Shaping a minibinder against a Pseudoalteromonas YqcC-like domain

The target, from a YqcC-like domain-containing protein: MSHAQYQAVYTLLKELEAVLRIAKLWQSESIEAEKLNSTAPFCCDVMTFEQWLQFVFIPKMSLMIEQGMALPANMSIAPMAEMSFATHPQYSQILSLLTKLDESLQKN

The starting binder, 66 residues long: SETKKEITLKMLKNYVKFFIKTFKEKLEKYGEEMSLEEILESLKKALSNMIKNFSFQVELYFADRQ

Predicted starting complex, target first:
């Protein structure tokens, strides 16, 4: 993965955090460490999708970028926004960012 | 301590479990909020998305556990 692609993804992750904060979907409280060990899809048994974005997705993707690790392929998380945020005032902004993230990691 | 293969299998079993849960929830909406066609299309989309994301979820799980 190129340096430019890492920078593009990292920028999108920061924009996602900013939009989640504006949307009041970013919580100040930490999450119980045991919940990070969930083996359910998107940790859906123990947290909401916005908590998964805040405590799992953003931190792990950022770590992978900072350490030069290969980023996951075949990511498709934008559909989760429809299920989670369809009535939220910032739905379109969140959907746009998640769509860009999905597209940036899609391999040709 | 569990192996990567054991955890991956557990994740796959949970994918199946949560797909079944999604299916049951959509059936409860049949005739009230959703037609049969809408339910079937929604289930197809949910299954497709879950299959697409499985390897991504495994990679993410192990990202900081190497």
């Amino acid at each position: 993965m190129s340096h430019a692609q890492y920078q593009a993804v990292y920028t999108l992750l920061k924009e996602l955090e900013a939009v989640l904060r504006i949307a009041k979907l970013w919580q100040s409280e930490s999450i119980e460490a045991e919940k990070l060990n969930s083996t359910a899809p998107f940790c859906c048994d123990v947290m909401t999708f916005e908590q998964w974005l805040q405590f799992v997705f953003i931190p792990k993707m950022s770590l992978m970028i900072e350490q030069g690790m290969a980023l996951p392929a075949n990511m498709s998380i934008a559909p989760m926004a429809e299920m989670s945020f369809a009535t939220h005032p910032q739905y379109s902004q969140i959907l746009s960012l998640l769509t860009k993230l999905d597209e940036s990691l899609q391999k040709n | 301590s569990e192996t990567k293969k054991e955890i991956t299998l557990k994740m796959l079993k949970n994918y199946v479990k949560f797909f079944i849960k999604t299916f049951k929830e959509k059936l409860e909406k049949y005739g009230e909020e959703m037609s049969l066609e809408e339910i079937l299309e929604s289930l197809k989309k949910a299954l497709s998305n879950m299959i697409k994301n499985f390897s991504f979820q495994v990679e993410l799980y192990f990202a900081d556990r190497q």

The binder's first helix lies against a target loop carrying Thr39, Ala40 and Pro41. Its second crosses a hydrophobic patch around target Trp52, Phe57, Pro72 and Met75, bordered by Lys60 and Ser76. All structures and changes in binding here are computed, not measured. Each variant is built on the baseline, the best design so far, and every swap is in the binder.

Swapping Phe18 to Val and Tyr61 to Leu has a predicted consequence for complex formation: a loss. Val18 keeps target Pro41 but loses Ala40 and Cys44, while Leu61 gives up target Asn37 and Thr39. The smaller side chains probably cover this loop less well.

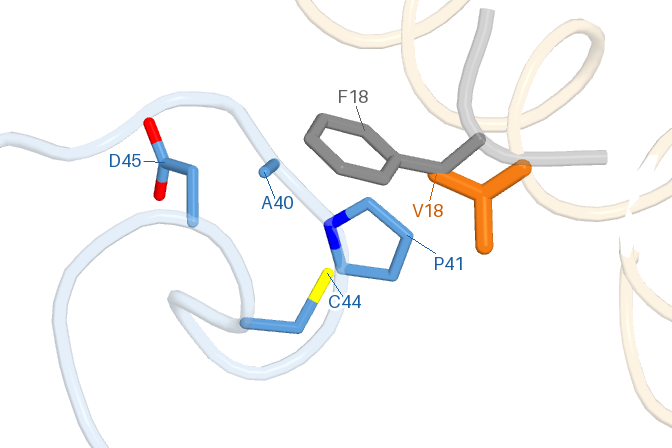
Phe18 to Val near target Ala40, Pro41 and Cys44, with the old side chain gray, the new one orange and target residues blue. Only one of the repeated predictions is pictured each time, with dashes for its possible hydrogen bonds; the text goes by what most predictions agree on, which may be fewer bonds.

The Asn14 to Leu, Asn49 to Ser variant is set against the baseline, and its modelled binding is worse. Leu14 still touches target Thr39 but cannot hydrogen-bond to it. Ser49 keeps the bond to target Ser76 but loses Pro79. Either loss could matter.

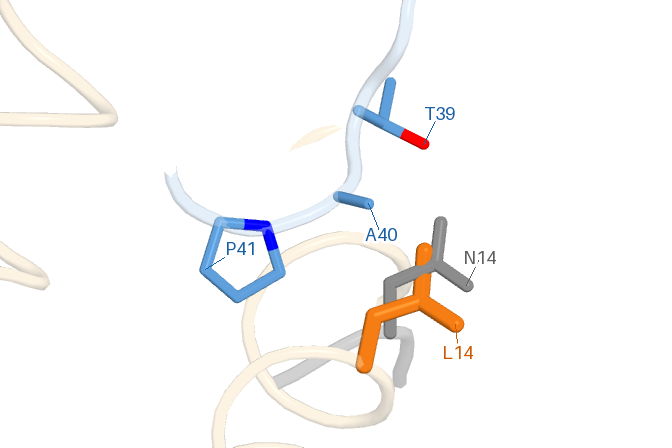
Asn14 to Leu beside target Thr39, Ala40 and Pro41.

The Asn49 to Asp, Ala63 to Leu variant is expected to bind more avidly than the baseline. Asp49 retains the hydrogen bond to target Ser76. Binder Leu63 reaches beyond target Lys60 and Met64 to target Leu63 and Met69, extending the hydrophobic contact. Their contributions cannot be separated, and both swaps enter the baseline.

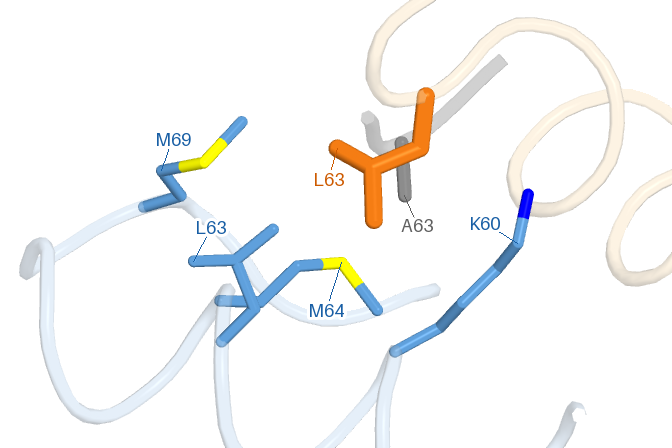
Ala63 to Leu among target Lys60, Leu63, Met64 and Met69.

Swapping Asn14 to Lys, Asn53 to Met and Gln57 to Thr makes little predicted difference, and the baseline stands. Lys14 still hydrogen-bonds to target Thr39. Bonds to the target backbone at Ser76 and Phe42 disappear, perhaps offset by Met53 reaching target Pro79.

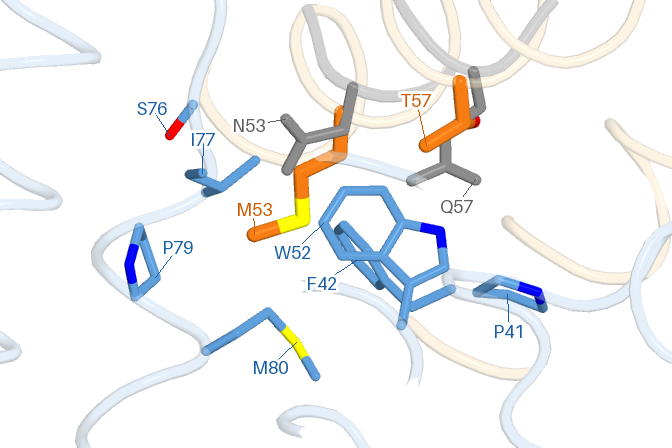
Asn53 to Met and Gln57 to Thr near target Phe42, Ser76 and Pro79.

With Leu60 to Asp and Leu63 to Glu, computed binding is far worse. Asp60 forms a salt bridge with target Lys60, but Glu63 only grazes target Met64 and Met69, and binder Phe56 loses target Trp52, Phe57 and Ile77. Carboxylates probably suit this greasy surface poorly.

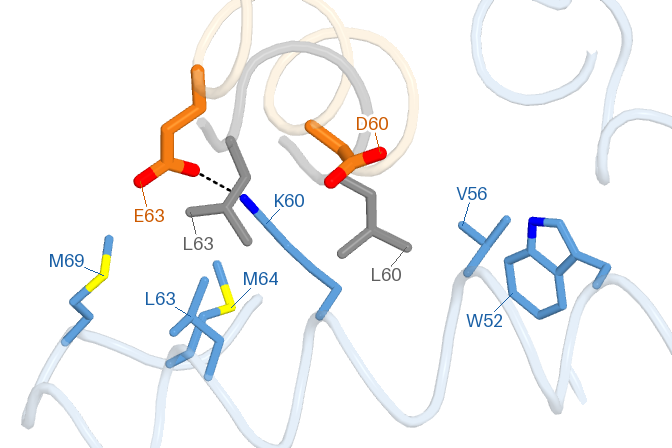
Leu60 to Asp and Leu63 to Glu near target Lys60, Met64 and Met69.

The Lys10 to Gln, Asn14 to Val variant is predicted to bind far less avidly. Both positions let go of target Thr39, leaving Val14 against target Ala40 with no side-chain group capable of hydrogen bonding.

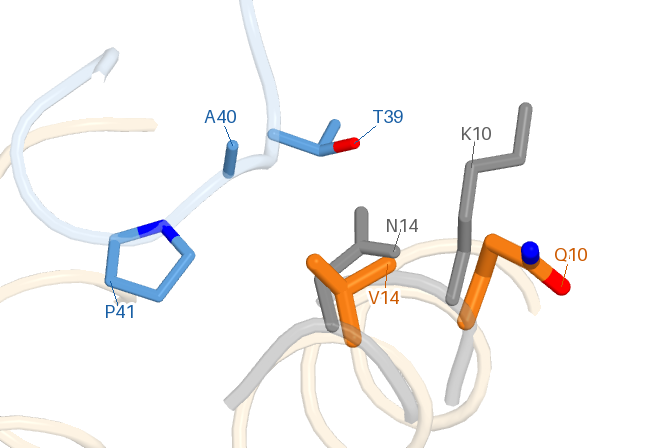
Lys10 to Gln and Asn14 to Val beside target Thr39 and Ala40.

For Lys52 to Arg, Gln57 to Arg and Leu60 to Met, the predicted consequence is a large loss. Arg52 bonds to the target backbone at Asn74 and Met75, and Met60 reaches target Pro72. However, Arg57 leaves target Phe42 for the backbone of Leu36 and Ser38, and binder Asn53 also loses Phe42. The new contacts apparently fail to compensate.

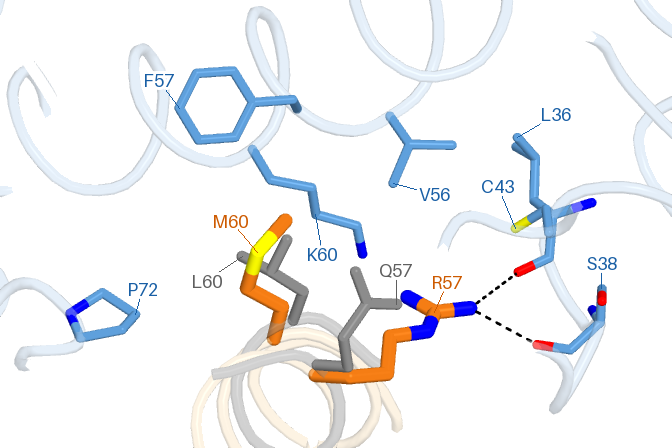
Gln57 to Arg and Leu60 to Met near target Leu36, Ser38, Lys60 and Pro72.

Compared with the baseline, the Lys52 to Tyr, Leu63 to Ala variant has worse modelled binding. Tyr52 keeps target Asn74 but loses Met75, while Ala63 retains only target Met64. This pairing leaves open which swap is responsible.

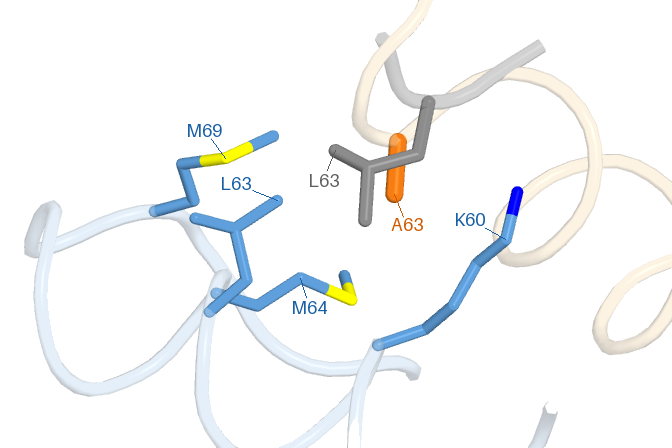
Leu63 to Ala among target Lys60, Leu63, Met64 and Met69.

The Thr22 to Gln, Gln57 to Tyr variant is expected to bind far less tightly. Gln22 preserves the contact with target Met83. Tyr57 trades target Phe42 for Ser38, Ala40 and Pro41, suggesting that its ring cannot sit where glutamine does.

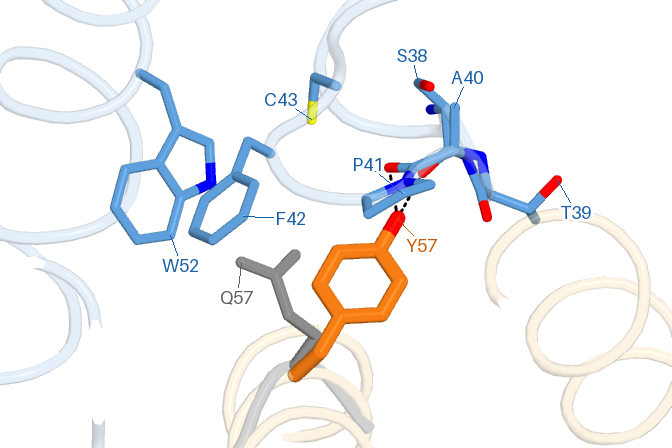
Gln57 to Tyr near target Ser38, Ala40, Pro41 and Phe42.

Asn14 to Ile, on its own, brings a predicted loss. Isoleucine rests against target Thr39 and Ala40 as asparagine does, but forfeits the hydrogen bonds to Thr39, and binder Lys10 loses that residue too. This suggests that position 14 needs a polar group as well as a close fit.

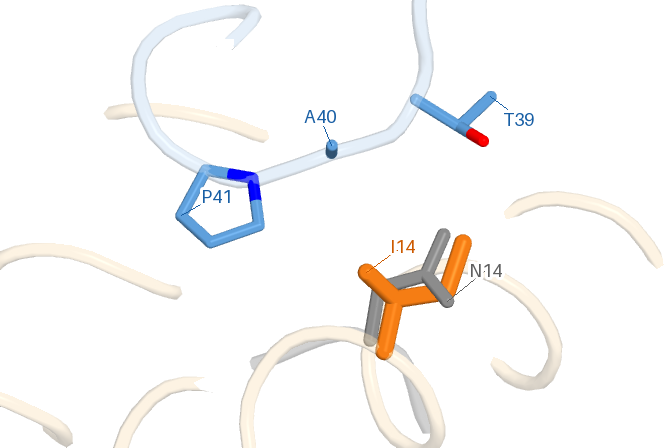
Asn14 to Ile beside target Thr39, Ala40 and Pro41.

With Tyr15 to Phe, Leu60 to Arg and Arg65 to Leu, computed binding is far worse. Phe15 keeps target Pro41. Leu65 removes a like charge near target Lys60 but sacrifices hydrogen bonds to Leu36 and Asn37. Arg60 reaches the target backbone at Leu36 and Ser38, possibly displacing binder Gln57, which loses target Phe42.

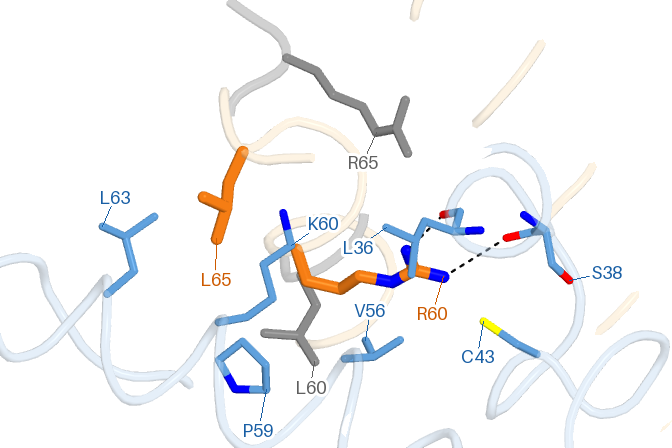
Leu60 to Arg and Arg65 to Leu near target Leu36, Ser38, Val56 and Lys60.

The Leu63 to Val variant is predicted to bind about as well as the baseline and is not retained. Valine misses target Leu63 but still meets Lys60, Met64 and Met69, so the extra reach seems dispensable.

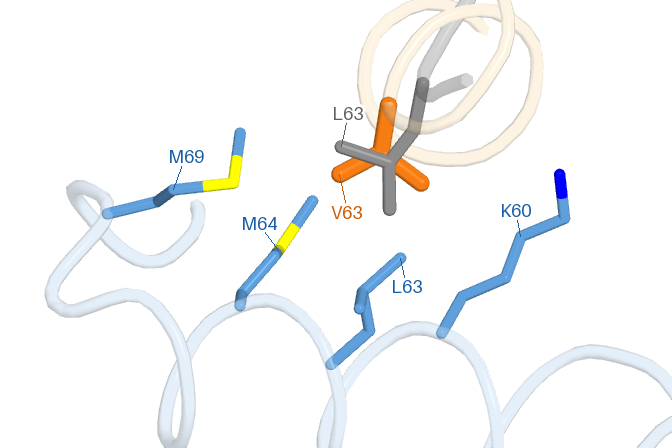
Leu63 to Val among target Lys60, Leu63, Met64 and Met69.

For Asp49 to Tyr, Leu60 to Gly and Tyr61 to Glu, the predicted consequence is a large loss. The old residues contact target Ser76, Lys60, Asn37 and Thr39, but the variant cannot be placed reliably, so its contacts are unknown. Glycine may both remove packing and weaken the helix.

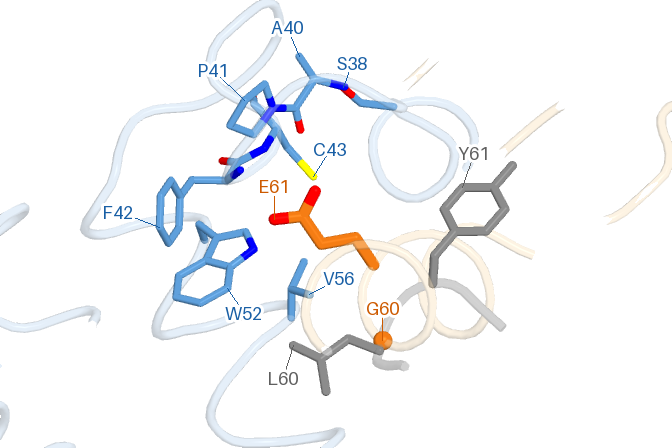
Leu60 to Gly and Tyr61 to Glu, laid onto the baseline's pose near target Ser38, Phe42 and Trp52.

The Phe56 to Leu variant is set against the baseline, and its modelled binding is better. Leucine keeps target Pro72 and Met75 while shedding Trp52, Phe57, Met61 and Ile77. Meanwhile binder Leu60 gains target Phe57, and binder Gln57 shifts its hydrogen bonding from the target backbone at Phe42 to Thr39 and Ala40. The smaller side chain may let the helix settle more comfortably. Leu56 joins the baseline.

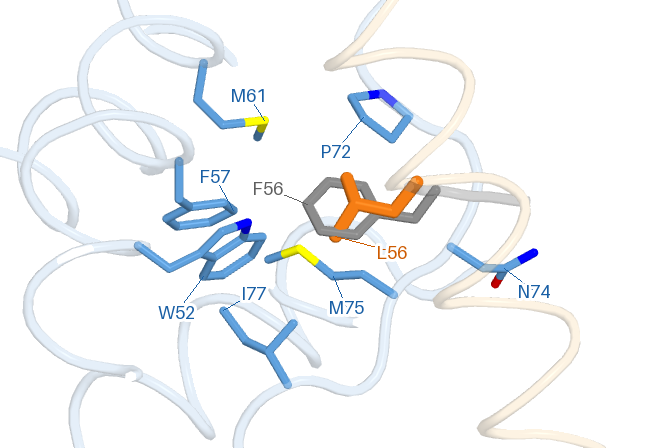
Phe56 to Leu among target Trp52, Phe57, Pro72 and Met75.

The Asn53 to Trp variant is expected to bind far less avidly. Tryptophan gains target Phe49, Trp52, Ile77 and Met80 but loses the hydrogen bond to the Ser76 backbone. The earlier Met53 variant lacks that bond at little overall cost, so bulk is the likelier problem.

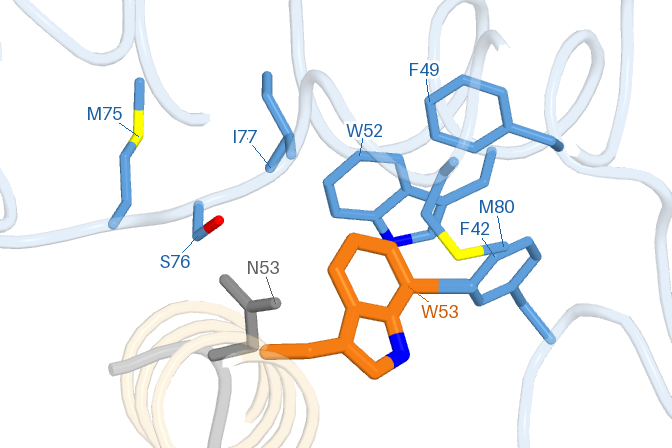
Asn53 to Trp among target Phe42, Phe49, Trp52, Ser76 and Met80.

Swapping Glu32 to Lys and Ser35 to Thr makes no appreciable predicted difference. Neither position has lasting contact with the target before or after, and the baseline stays.

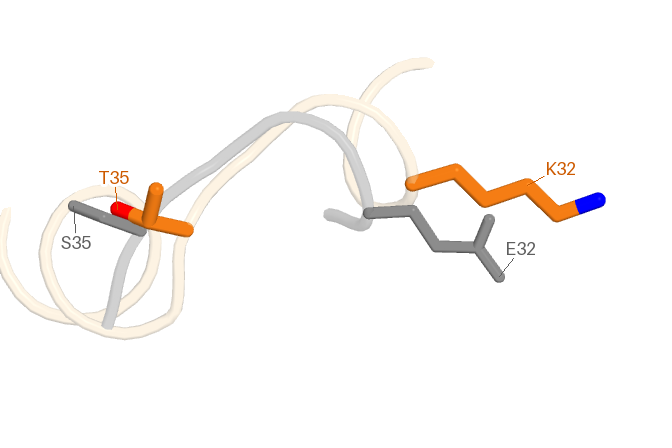
Glu32 to Lys and Ser35 to Thr, with no target residue near enough to draw.

With Leu63 to Ala alone, computed binding is about equivalent, and the baseline keeps leucine. Alanine touches only target Met64, while binder Leu60 gains target Met61. At least alongside Leu56, a large side chain at 63 seems unnecessary, which cautions against attributing the earlier paired outcomes to its size.

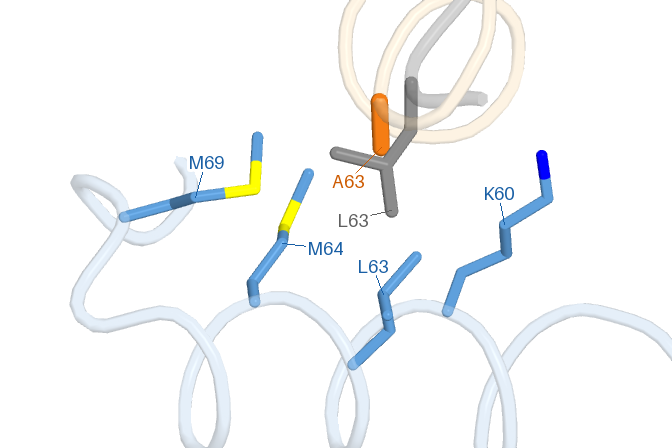
Leu63 to Ala beside target Lys60, Leu63, Met64 and Met69.

The Tyr15 to His, Thr22 to Gln, Glu59 to Gln variant is predicted to bind more avidly. His15 keeps target Pro41, and Gln22 firms up a marginal contact with target Met83. Gln59 keeps target Pro72 and adds Met64 and a hydrogen bond to the Ala70 backbone, plausibly because an amide can donate where a carboxylate cannot. No swap is isolated, and all three are kept.

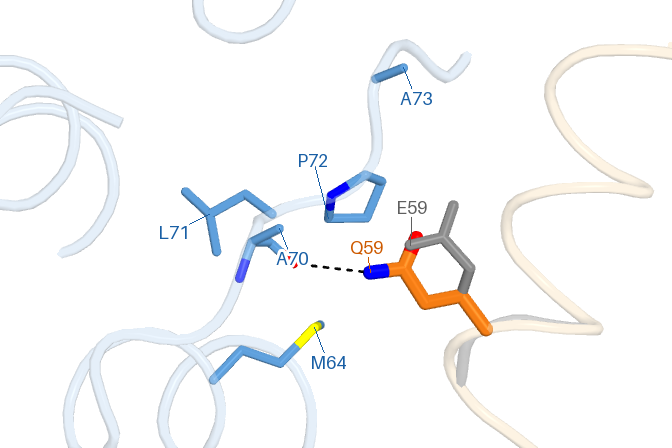
Glu59 to Gln near target Met64, Ala70 and Pro72.

For Asn53 to His and Gln59 to Tyr, the predicted consequence is a loss. Hydrogen bonds to the target backbone at Ser76 and Ala70 persist, though His53 no longer rests against Ser76 and binder Gln22 loses target Met83. These modest changes do not clearly explain the result.

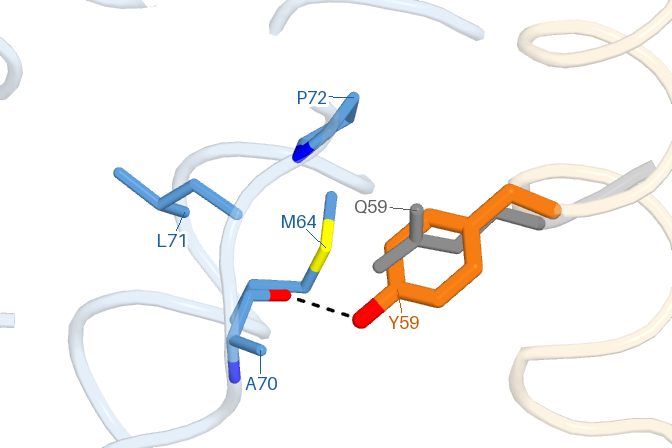
Gln59 to Tyr near target Met64, Ala70 and Pro72.

The best design overall carries Tyr15 to His, Thr22 to Gln, Asn49 to Asp, Phe56 to Leu, Glu59 to Gln and Ala63 to Leu. Its interface is modelled with confidence, and its predicted binding is far better than at the start.

Its sequence: SETKKEITLKMLKNHVKFFIKQFKEKLEKYGEEMSLEEILESLKKALSDMIKNFSLQVQLYFLDRQ

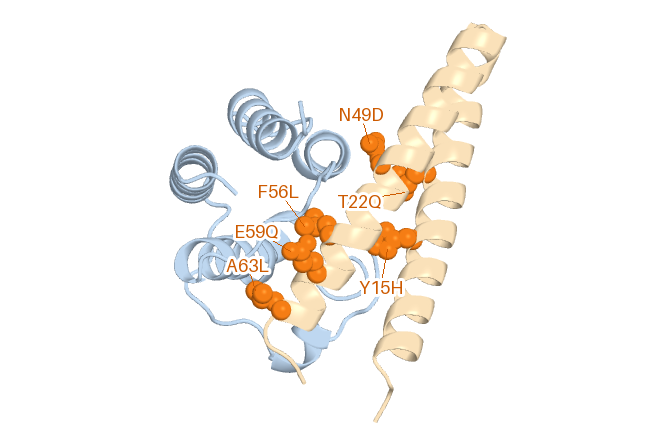
The final complex, with the target pale blue, the binder pale orange and side chains that differ from the start as orange spheres.

On the binder's first helix, the predictions favor a hydrogen-bonding side chain at 14, such as asparagine, facing target Thr39. On the second, they favor leucine over phenylalanine at 56, against target Pro72 and Met75, and compact asparagine over tryptophan at 53, beside target Phe42 and Ser76. Combined swaps give more tentative support to binder Phe18 and Tyr61 along the target loop, Asp49 at target Ser76, glutamines at 57 and 59 bonding to the target backbone, and Leu60 against target Phe57 and Lys60. Binder position 63 accepts alanine, valine or leucine. The predictions disfavor aliphatic residues at 14 and great bulk at 53. Less certainly, they also disfavor arginine or tyrosine at 57, acidic residues at 60 and 63 together, and every tested replacement of Leu60.